Scientist: The target is a eukaryotic lipocalin/cytosolic fatty-acid binding domain-containing protein: MGFCCSCLKPELKGVDKVQVPQMLGSWYVVGVIPTPFEKGACNPTEVYTWNHDTDCIDVDFHFNDRTLDGPVKSVPQKLYTGGYPDASGKWLASPIWPLKLDYTIMAVSSTYDWVVVGHRSRSFFWIMARQPVLDQAIIQNAMELGKAAGFDMTKIEFPEHSVAPAAPPAKGV

The starting nanobody, numbered sequentially, is: QVQLQESGGGLVQPGGSLRLSCAASGTSISSLNVGWYRQAPGKERELVASIMFLGSTKYAESVEGRFTISRDNVKNTLYLQMNSLKPEDTAMYYCRDRVGGSWGQGTQVTVSS

Predicted complex (target, then binder):
Amino acid sequence: MGFCCSCLKPELKGVDKVQVPQMLGSWYVVGVIPTPFEKGACNPTEVYTWNHDTDCIDVDFHFNDRTLDGPVKSVPQKLYTGGYPDASGKWLASPIWPLKLDYTIMAVSSTYDWVVVGHRSRSFFWIMARQPVLDQAIIQNAMELGKAAGFDMTKIEFPEHSVAPAAPPAKGV
Amino acid sequence: QVQLQESGGGLVQPGGSLRLSCAASGTSISSLNVGWYRQAPGKERELVASIMFLGSTKYAESVEGRFTISRDNVKNTLYLQMNSLKPEDTAMYYCRDRVGGSWGQGTQVTVSS
Repeated sequence: MGFCCSCLKPELKGVDKVQVPQMLGSWYVVGVIPTPFEKGACNPTEVYTWNHDTDCIDVDFHFNDRTLDGPVKSVPQKLYTGGYPDASGKWLASPIWPLKLDYTIMAVSSTYDWVVVGHRSRSFFWIMARQPVLDQAIIQNAMELGKAAGFDMTKIEFPEHSVAPAAPPAKGV
Repeated sequence: QVQLQESGGGLVQPGGSLRLSCAASGTSISSLNVGWYRQAPGKERELVASIMFLGSTKYAESVEGRFTISRDNVKNTLYLQMNSLKPEDTAMYYCRDRVGGSWGQGTQVTVSS
């Protein structure tokens, strides 16, 4: 019985439909199981812009290194959506051409205010929001979704952000 | 390393047909946003047809309805079926990974009576 692909995990289920234009703009990373390159990032922010010449998303991933006032680093990437304006939630991220990594949109709010993204290996996980803070109930639900999908949520980190929005309504913390 | 190699060009009469091939190596053609471009003498290269990695296609207005882009994932090959060819389709044709690809030598298509 040596045929076991011993460490290949089942494909990660993505949402059936995503409106790609609604995914554009800025996203704050508010929860992360980080890649080695993201460890210690403060203010991690991703800006998505549609590139009509390549039919994919240009990503500007930027952060302050190690501290809130550390040097700003920017890591340009590509996201392949496989469709426009409509796509499924099964995308590919390319940090360096020609590498392509799974980028599975596991959940997204109906107003595109937050999104949960995972890698099929269950080693990398992102909770992103339009503001640098997200309702704790939503964060907990995202973590339960990740746990149910086989992610080790003991590894999740909550990056620091120096800019906080005006105090949110004091409901259901 | 991704490599794409064009072939299948030639001389054809107006109204004729031709199928171009683009053999990929170093990666699966099904993981690429790939396109066919052309460059006529004295003109800039232009995108003629493209296919996204999940199969969505797009065509230049000047060729829509006459050209068909397709791929064979088993042969790892992209195709351009060109029908109802016109003299203005005369150009060097290139296939390219739209993201980060380099230009190959191309394959010449000449449409003349």

Colleague: All structures and binding effects here are computed, not measured.

Scientist: What does M to I at position 52, in the nanobody's CDR2, do?

Colleague: It is predicted to be very harmful. Methionine lies against the target's D55, G82 and G83, while the variant has no reliable binding pose. Shorter, branched isoleucine may cover that surface less well.

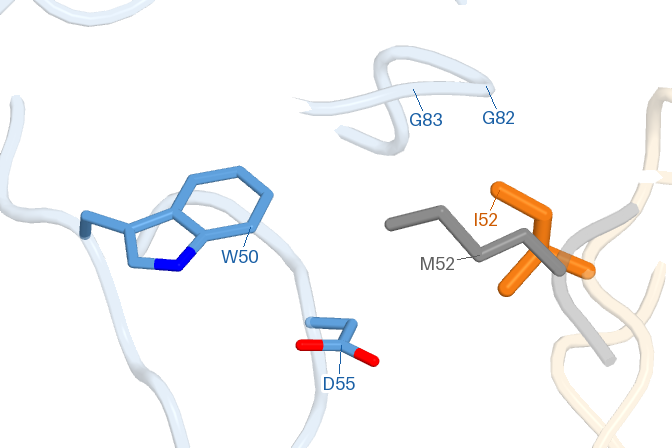
M to I at position 52 near target D55, G82 and G83, with the old side chain gray, the new orange and target residues blue. Dashes in these pictures mark polar contacts in a single prediction; the description keeps to bonds found in a majority of the models.

Scientist: And S to I at position 56, also in CDR2?

Colleague: The calculation strongly disfavors it. Serine only grazes target G82, so little contact is at stake, yet the variant cannot be placed confidently. The contacts don't explain this.

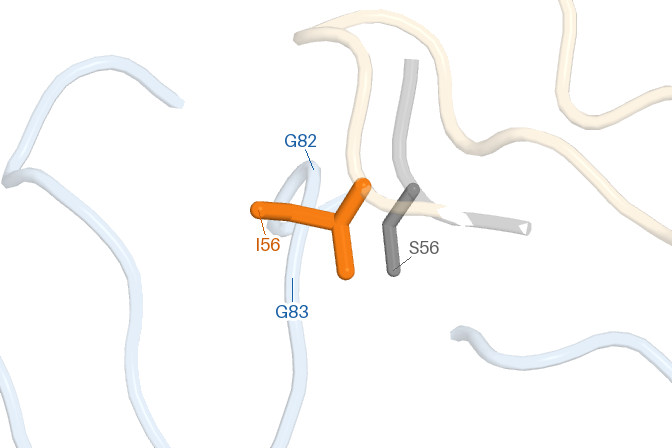
S to I at position 56, beside target G82 and G83.

Scientist: What about D to E at position 97 with R to K at position 98, in CDR3?

Colleague: The pair is computed to be highly unfavorable, with no dependable pose. The binder's D97 hydrogen-bonds to target W97. Its R98 forms a salt bridge with target D55, rests against T54 and D55, and hydrogen-bonds to the D53 backbone. Both mutations keep their charge but change reach, and this trial cannot separate them.

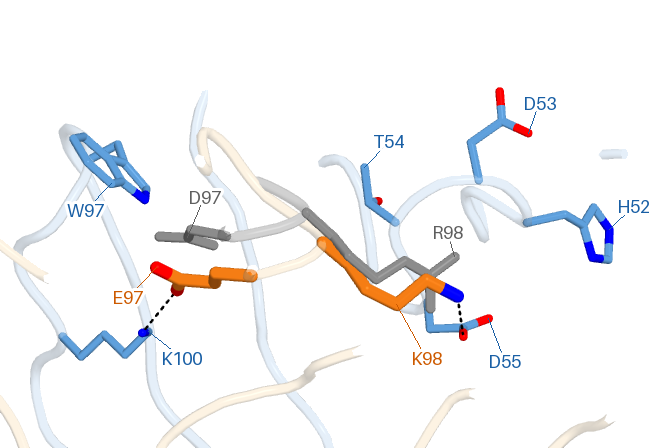
D to E at position 97 and R to K at position 98, near target D53, T54, D55 and W97.

Scientist: Suppose M to I at position 52 comes with F to Y at position 53?

Colleague: That is strongly favored by the calculation and becomes the parent, the design that further mutations build on. Phenylalanine sits against target Y80, T81, G82 and L92. Tyrosine keeps Y80, T81 and L92, reaches W91, and hydrogen-bonds to the K90 backbone, presumably through its added hydroxyl. Isoleucine touches only target G82, and the binder's V99 loses contact with target W97. Since isoleucine alone does poorly, tyrosine appears to make the difference, though it has no trial by itself.

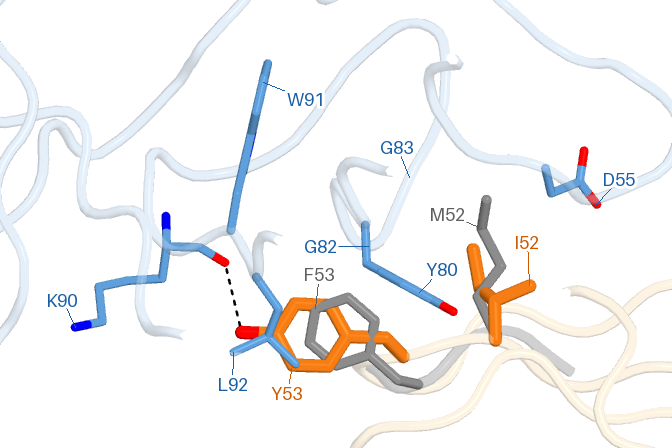
M to I at position 52 and F to Y at position 53, near target Y80, G82, K90, W91 and L92.

Scientist: On that parent, how does D to E at position 97 fare alone?

Colleague: It is predicted to be very harmful here. Aspartate hydrogen-bonds to target W97, whereas glutamate, one carbon longer, yields no trustworthy pose. The contacts give no clear reason.

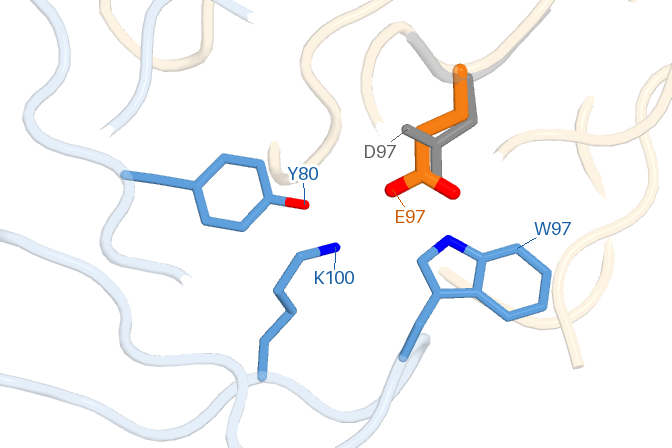
D to E at position 97, laid onto the parent's pose near target Y80 and W97.

Scientist: And Y to W at position 53 with D to V at position 97?

Colleague: The calculation weighs heavily against them, and no convincing pose emerges. Tryptophan is bulkier and lacks the hydroxyl suited to the target's K90 backbone, while valine's side chain cannot hydrogen-bond to target W97. Either could be responsible.

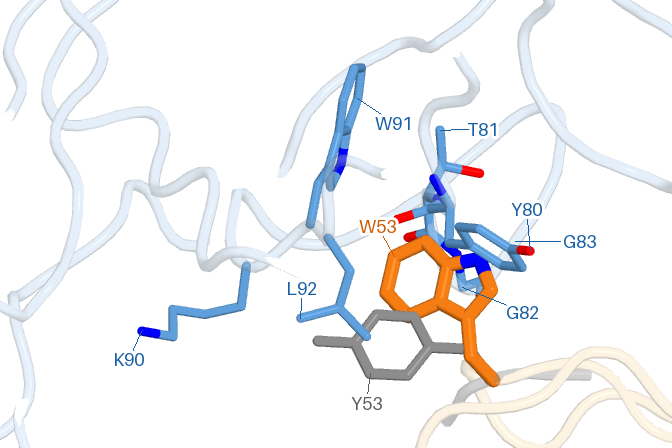
Y to W at position 53, laid onto the parent's pose near target Y80, K90, W91 and L92.

Scientist: What happens with only R to K at position 98?

Colleague: It is predicted to be helpful and is carried forward. Lysine keeps the salt bridge with target D55 but gives up arginine's packing and its hydrogen bond to the D53 backbone. Meanwhile, the binder's I52 gains contact with D55. The charge pairing may be what matters most, with slimmer lysine letting its neighbors settle closer.

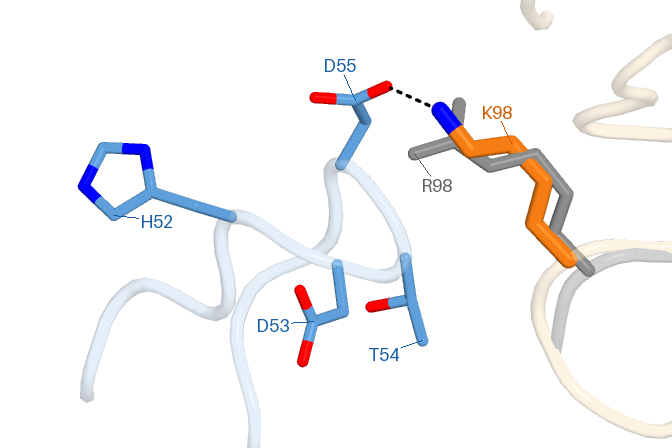
R to K at position 98, beside target D53, T54 and D55.

Scientist: How about Y to S at position 53 with V to Y at position 99?

Colleague: Together they are computed to be very unfavorable, leaving the pose uncertain. Serine removes the ring that lies against target Y80, T81, W91 and L92. The binder's V99 nestles among target T54, K78, Y80 and W97, where tyrosine might be too large. Neither effect is isolated.

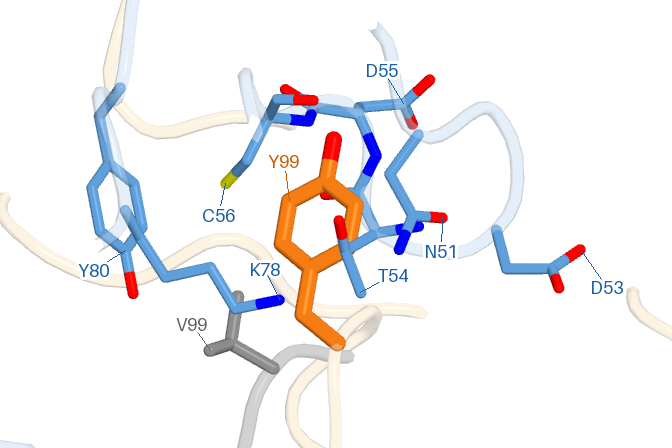
V to Y at position 99, laid onto the parent's pose near target T54, K78 and Y80.

Scientist: And I to V at position 52?

Colleague: That is predicted to be harmless, with no real gain, so the parent keeps isoleucine. Both residues touch target D55 and G82, suggesting that isoleucine's extra carbon adds little.

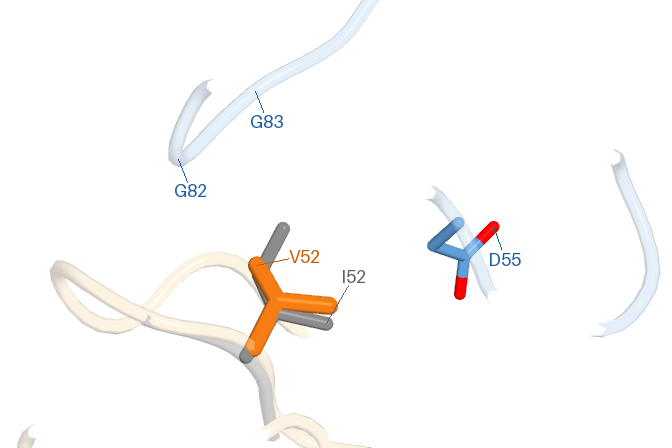
I to V at position 52, near target D55, G82 and G83.

Scientist: What does N to F at position 33, in CDR1, do?

Colleague: It is sharply disfavored by the calculation, which finds no credible pose. Asparagine hydrogen-bonds to the backbone of target T54 and D55 and leans on Y80. A phenyl ring cannot make those bonds and may also crowd the site.

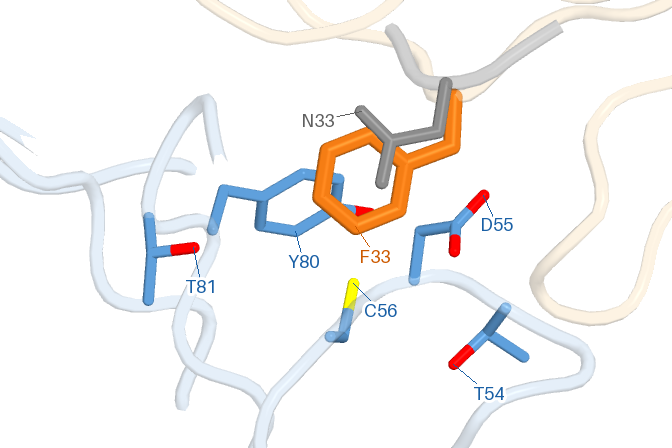
N to F at position 33, laid onto the parent's pose near target T54, D55 and Y80.

Scientist: Take Y to N at position 53 with S to D at position 56.

Colleague: This combination is predicted to be very harmful, without a reliable pose. Asparagine can hydrogen-bond, but probably lacks tyrosine's reach to target K90 and its broad packing face. Aspartate adds a charge where serine just brushes target G82. Their individual effects are unknown.

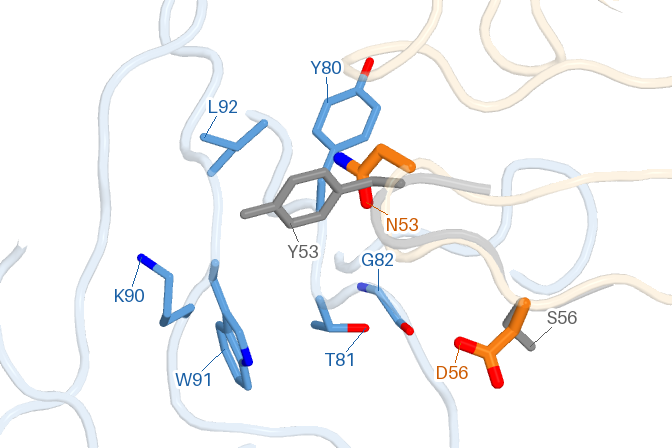
Y to N at position 53 and S to D at position 56, laid onto the parent's pose near target Y80, G82 and K90.

Scientist: What about I to L at position 52 with G to T at position 100?

Colleague: They are computed to be strongly unfavorable, and the placement becomes uncertain. Leucine branches differently from the isoleucine resting on target D55 and G82. The binder's G100, in CDR3, scarcely meets target W97, but threonine could restrict the loop's backbone. Either explanation is possible.

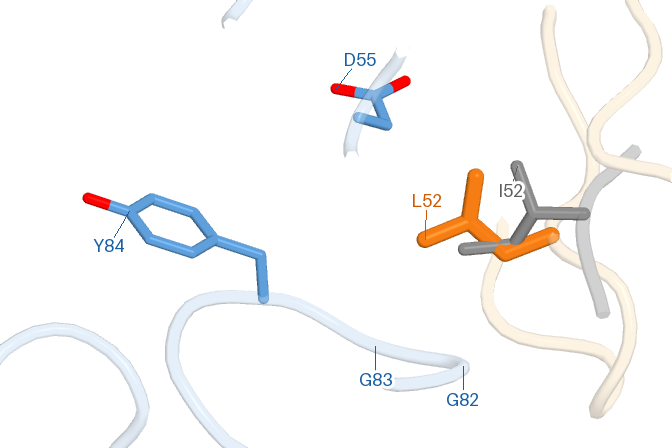
I to L at position 52, near target D55, G82 and G83.

Scientist: And L to Y at position 54, in CDR2?

Colleague: The calculation strongly disfavors it and gives no dependable pose. Leucine rests on target G82. Glycine leaves the backbone exposed for close packing, which a large, rigid ring may suit less well.

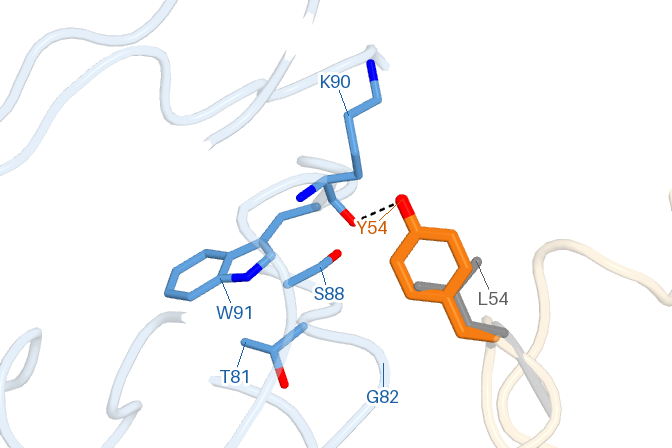
L to Y at position 54, near target T81, G82 and K90.

Scientist: How does D to T at position 97 fare?

Colleague: It is predicted to be very harmful. Aspartate's hydrogen bond to target W97 disappears, and the nanobody adopts a different pose, with threonine against target Q136. A short, neutral side chain may be unable to hold the original arrangement.

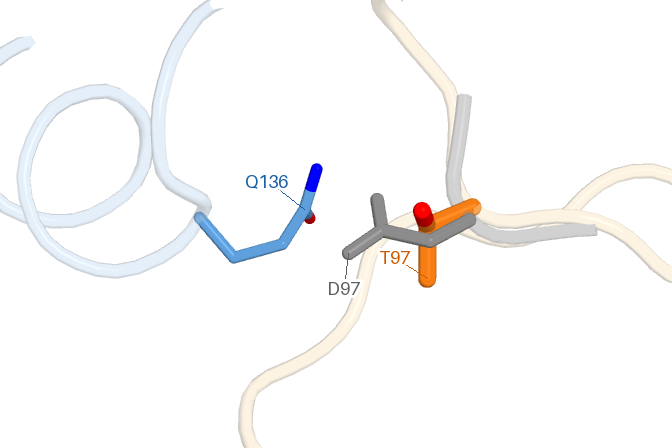
D to T at position 97 near target Q136, with the parent laid onto the variant's pose.

Scientist: And D to E at position 97 on the present parent, which carries K98?

Colleague: Here it is computed to be favorable, and it is kept. Aspartate bonds only to target W97, while glutamate hydrogen-bonds to and packs against both Y80 and W97. The binder's K98 also gains contact with target T54. Extra length seems useful, but only in context: glutamate is disfavored both on the parent with R98 and alongside K98 in the starting design. The contacts don't explain that dependence.

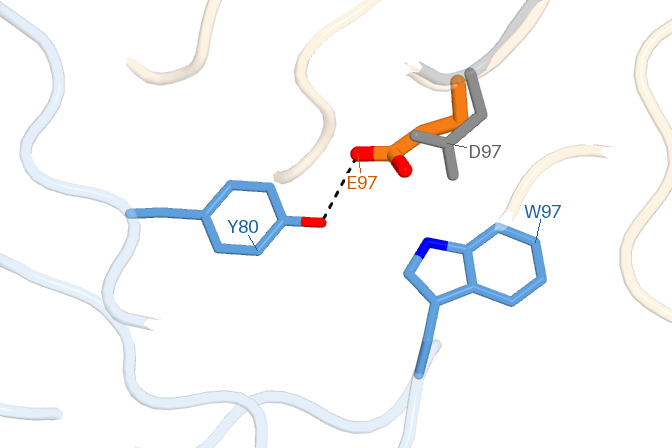
D to E at position 97, beside target Y80 and W97.

Scientist: Which design is best overall?

Colleague: The one carrying I52, Y53, E97 and K98, which is strongly favored over the start and has a confidently predicted interface: QVQLQESGGGLVQPGGSLRLSCAASGTSISSLNVGWYRQAPGKERELVASIIYLGSTKYAESVEGRFTISRDNVKNTLYLQMNSLKPEDTAMYYCREKVGGSWGQGTQVTVSS

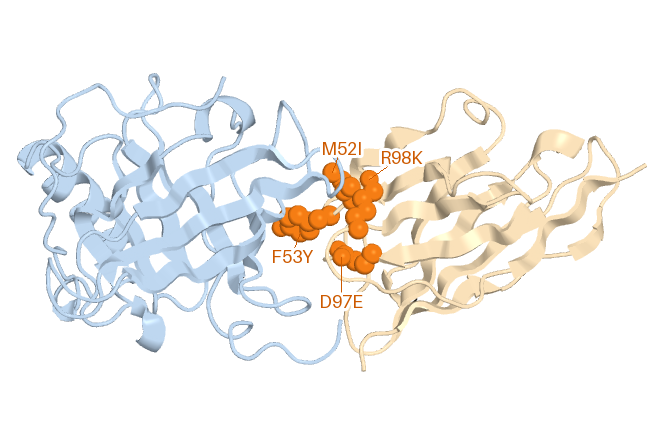
The final complex, with the target pale blue, the binder pale orange and side chains that differ from the start as orange spheres.

Scientist: So what does this target want from a binder?

Colleague: The predictions favor surrounding target Y80 with binder residues 33, 53, 97 and 99. That means asparagine at 33 to bond with the target's backbone, tyrosine at 53 to pack and reach the K90 backbone, and an acid at 97 for target W97, preferably glutamate once I52, Y53 and K98 are present. Compact valine is retained at 99.

Target D55 pairs with positive charges, the binder's K58 and K98, while isoleucine or valine at 52 and leucine at 54 cover target G82. The binder's V2 rests on target W97 and P98, and its S31 backbone bonds to target K100, though neither is varied.

The calculations argue against phenylalanine at 33, tyrosine at 54, isoleucine at 56 and threonine at 97. Replacing the binder's Y53 also looks risky, although those trials all include a second mutation. Even conservative mutations need judging in context, since one disfavored on one parent can be favored on another.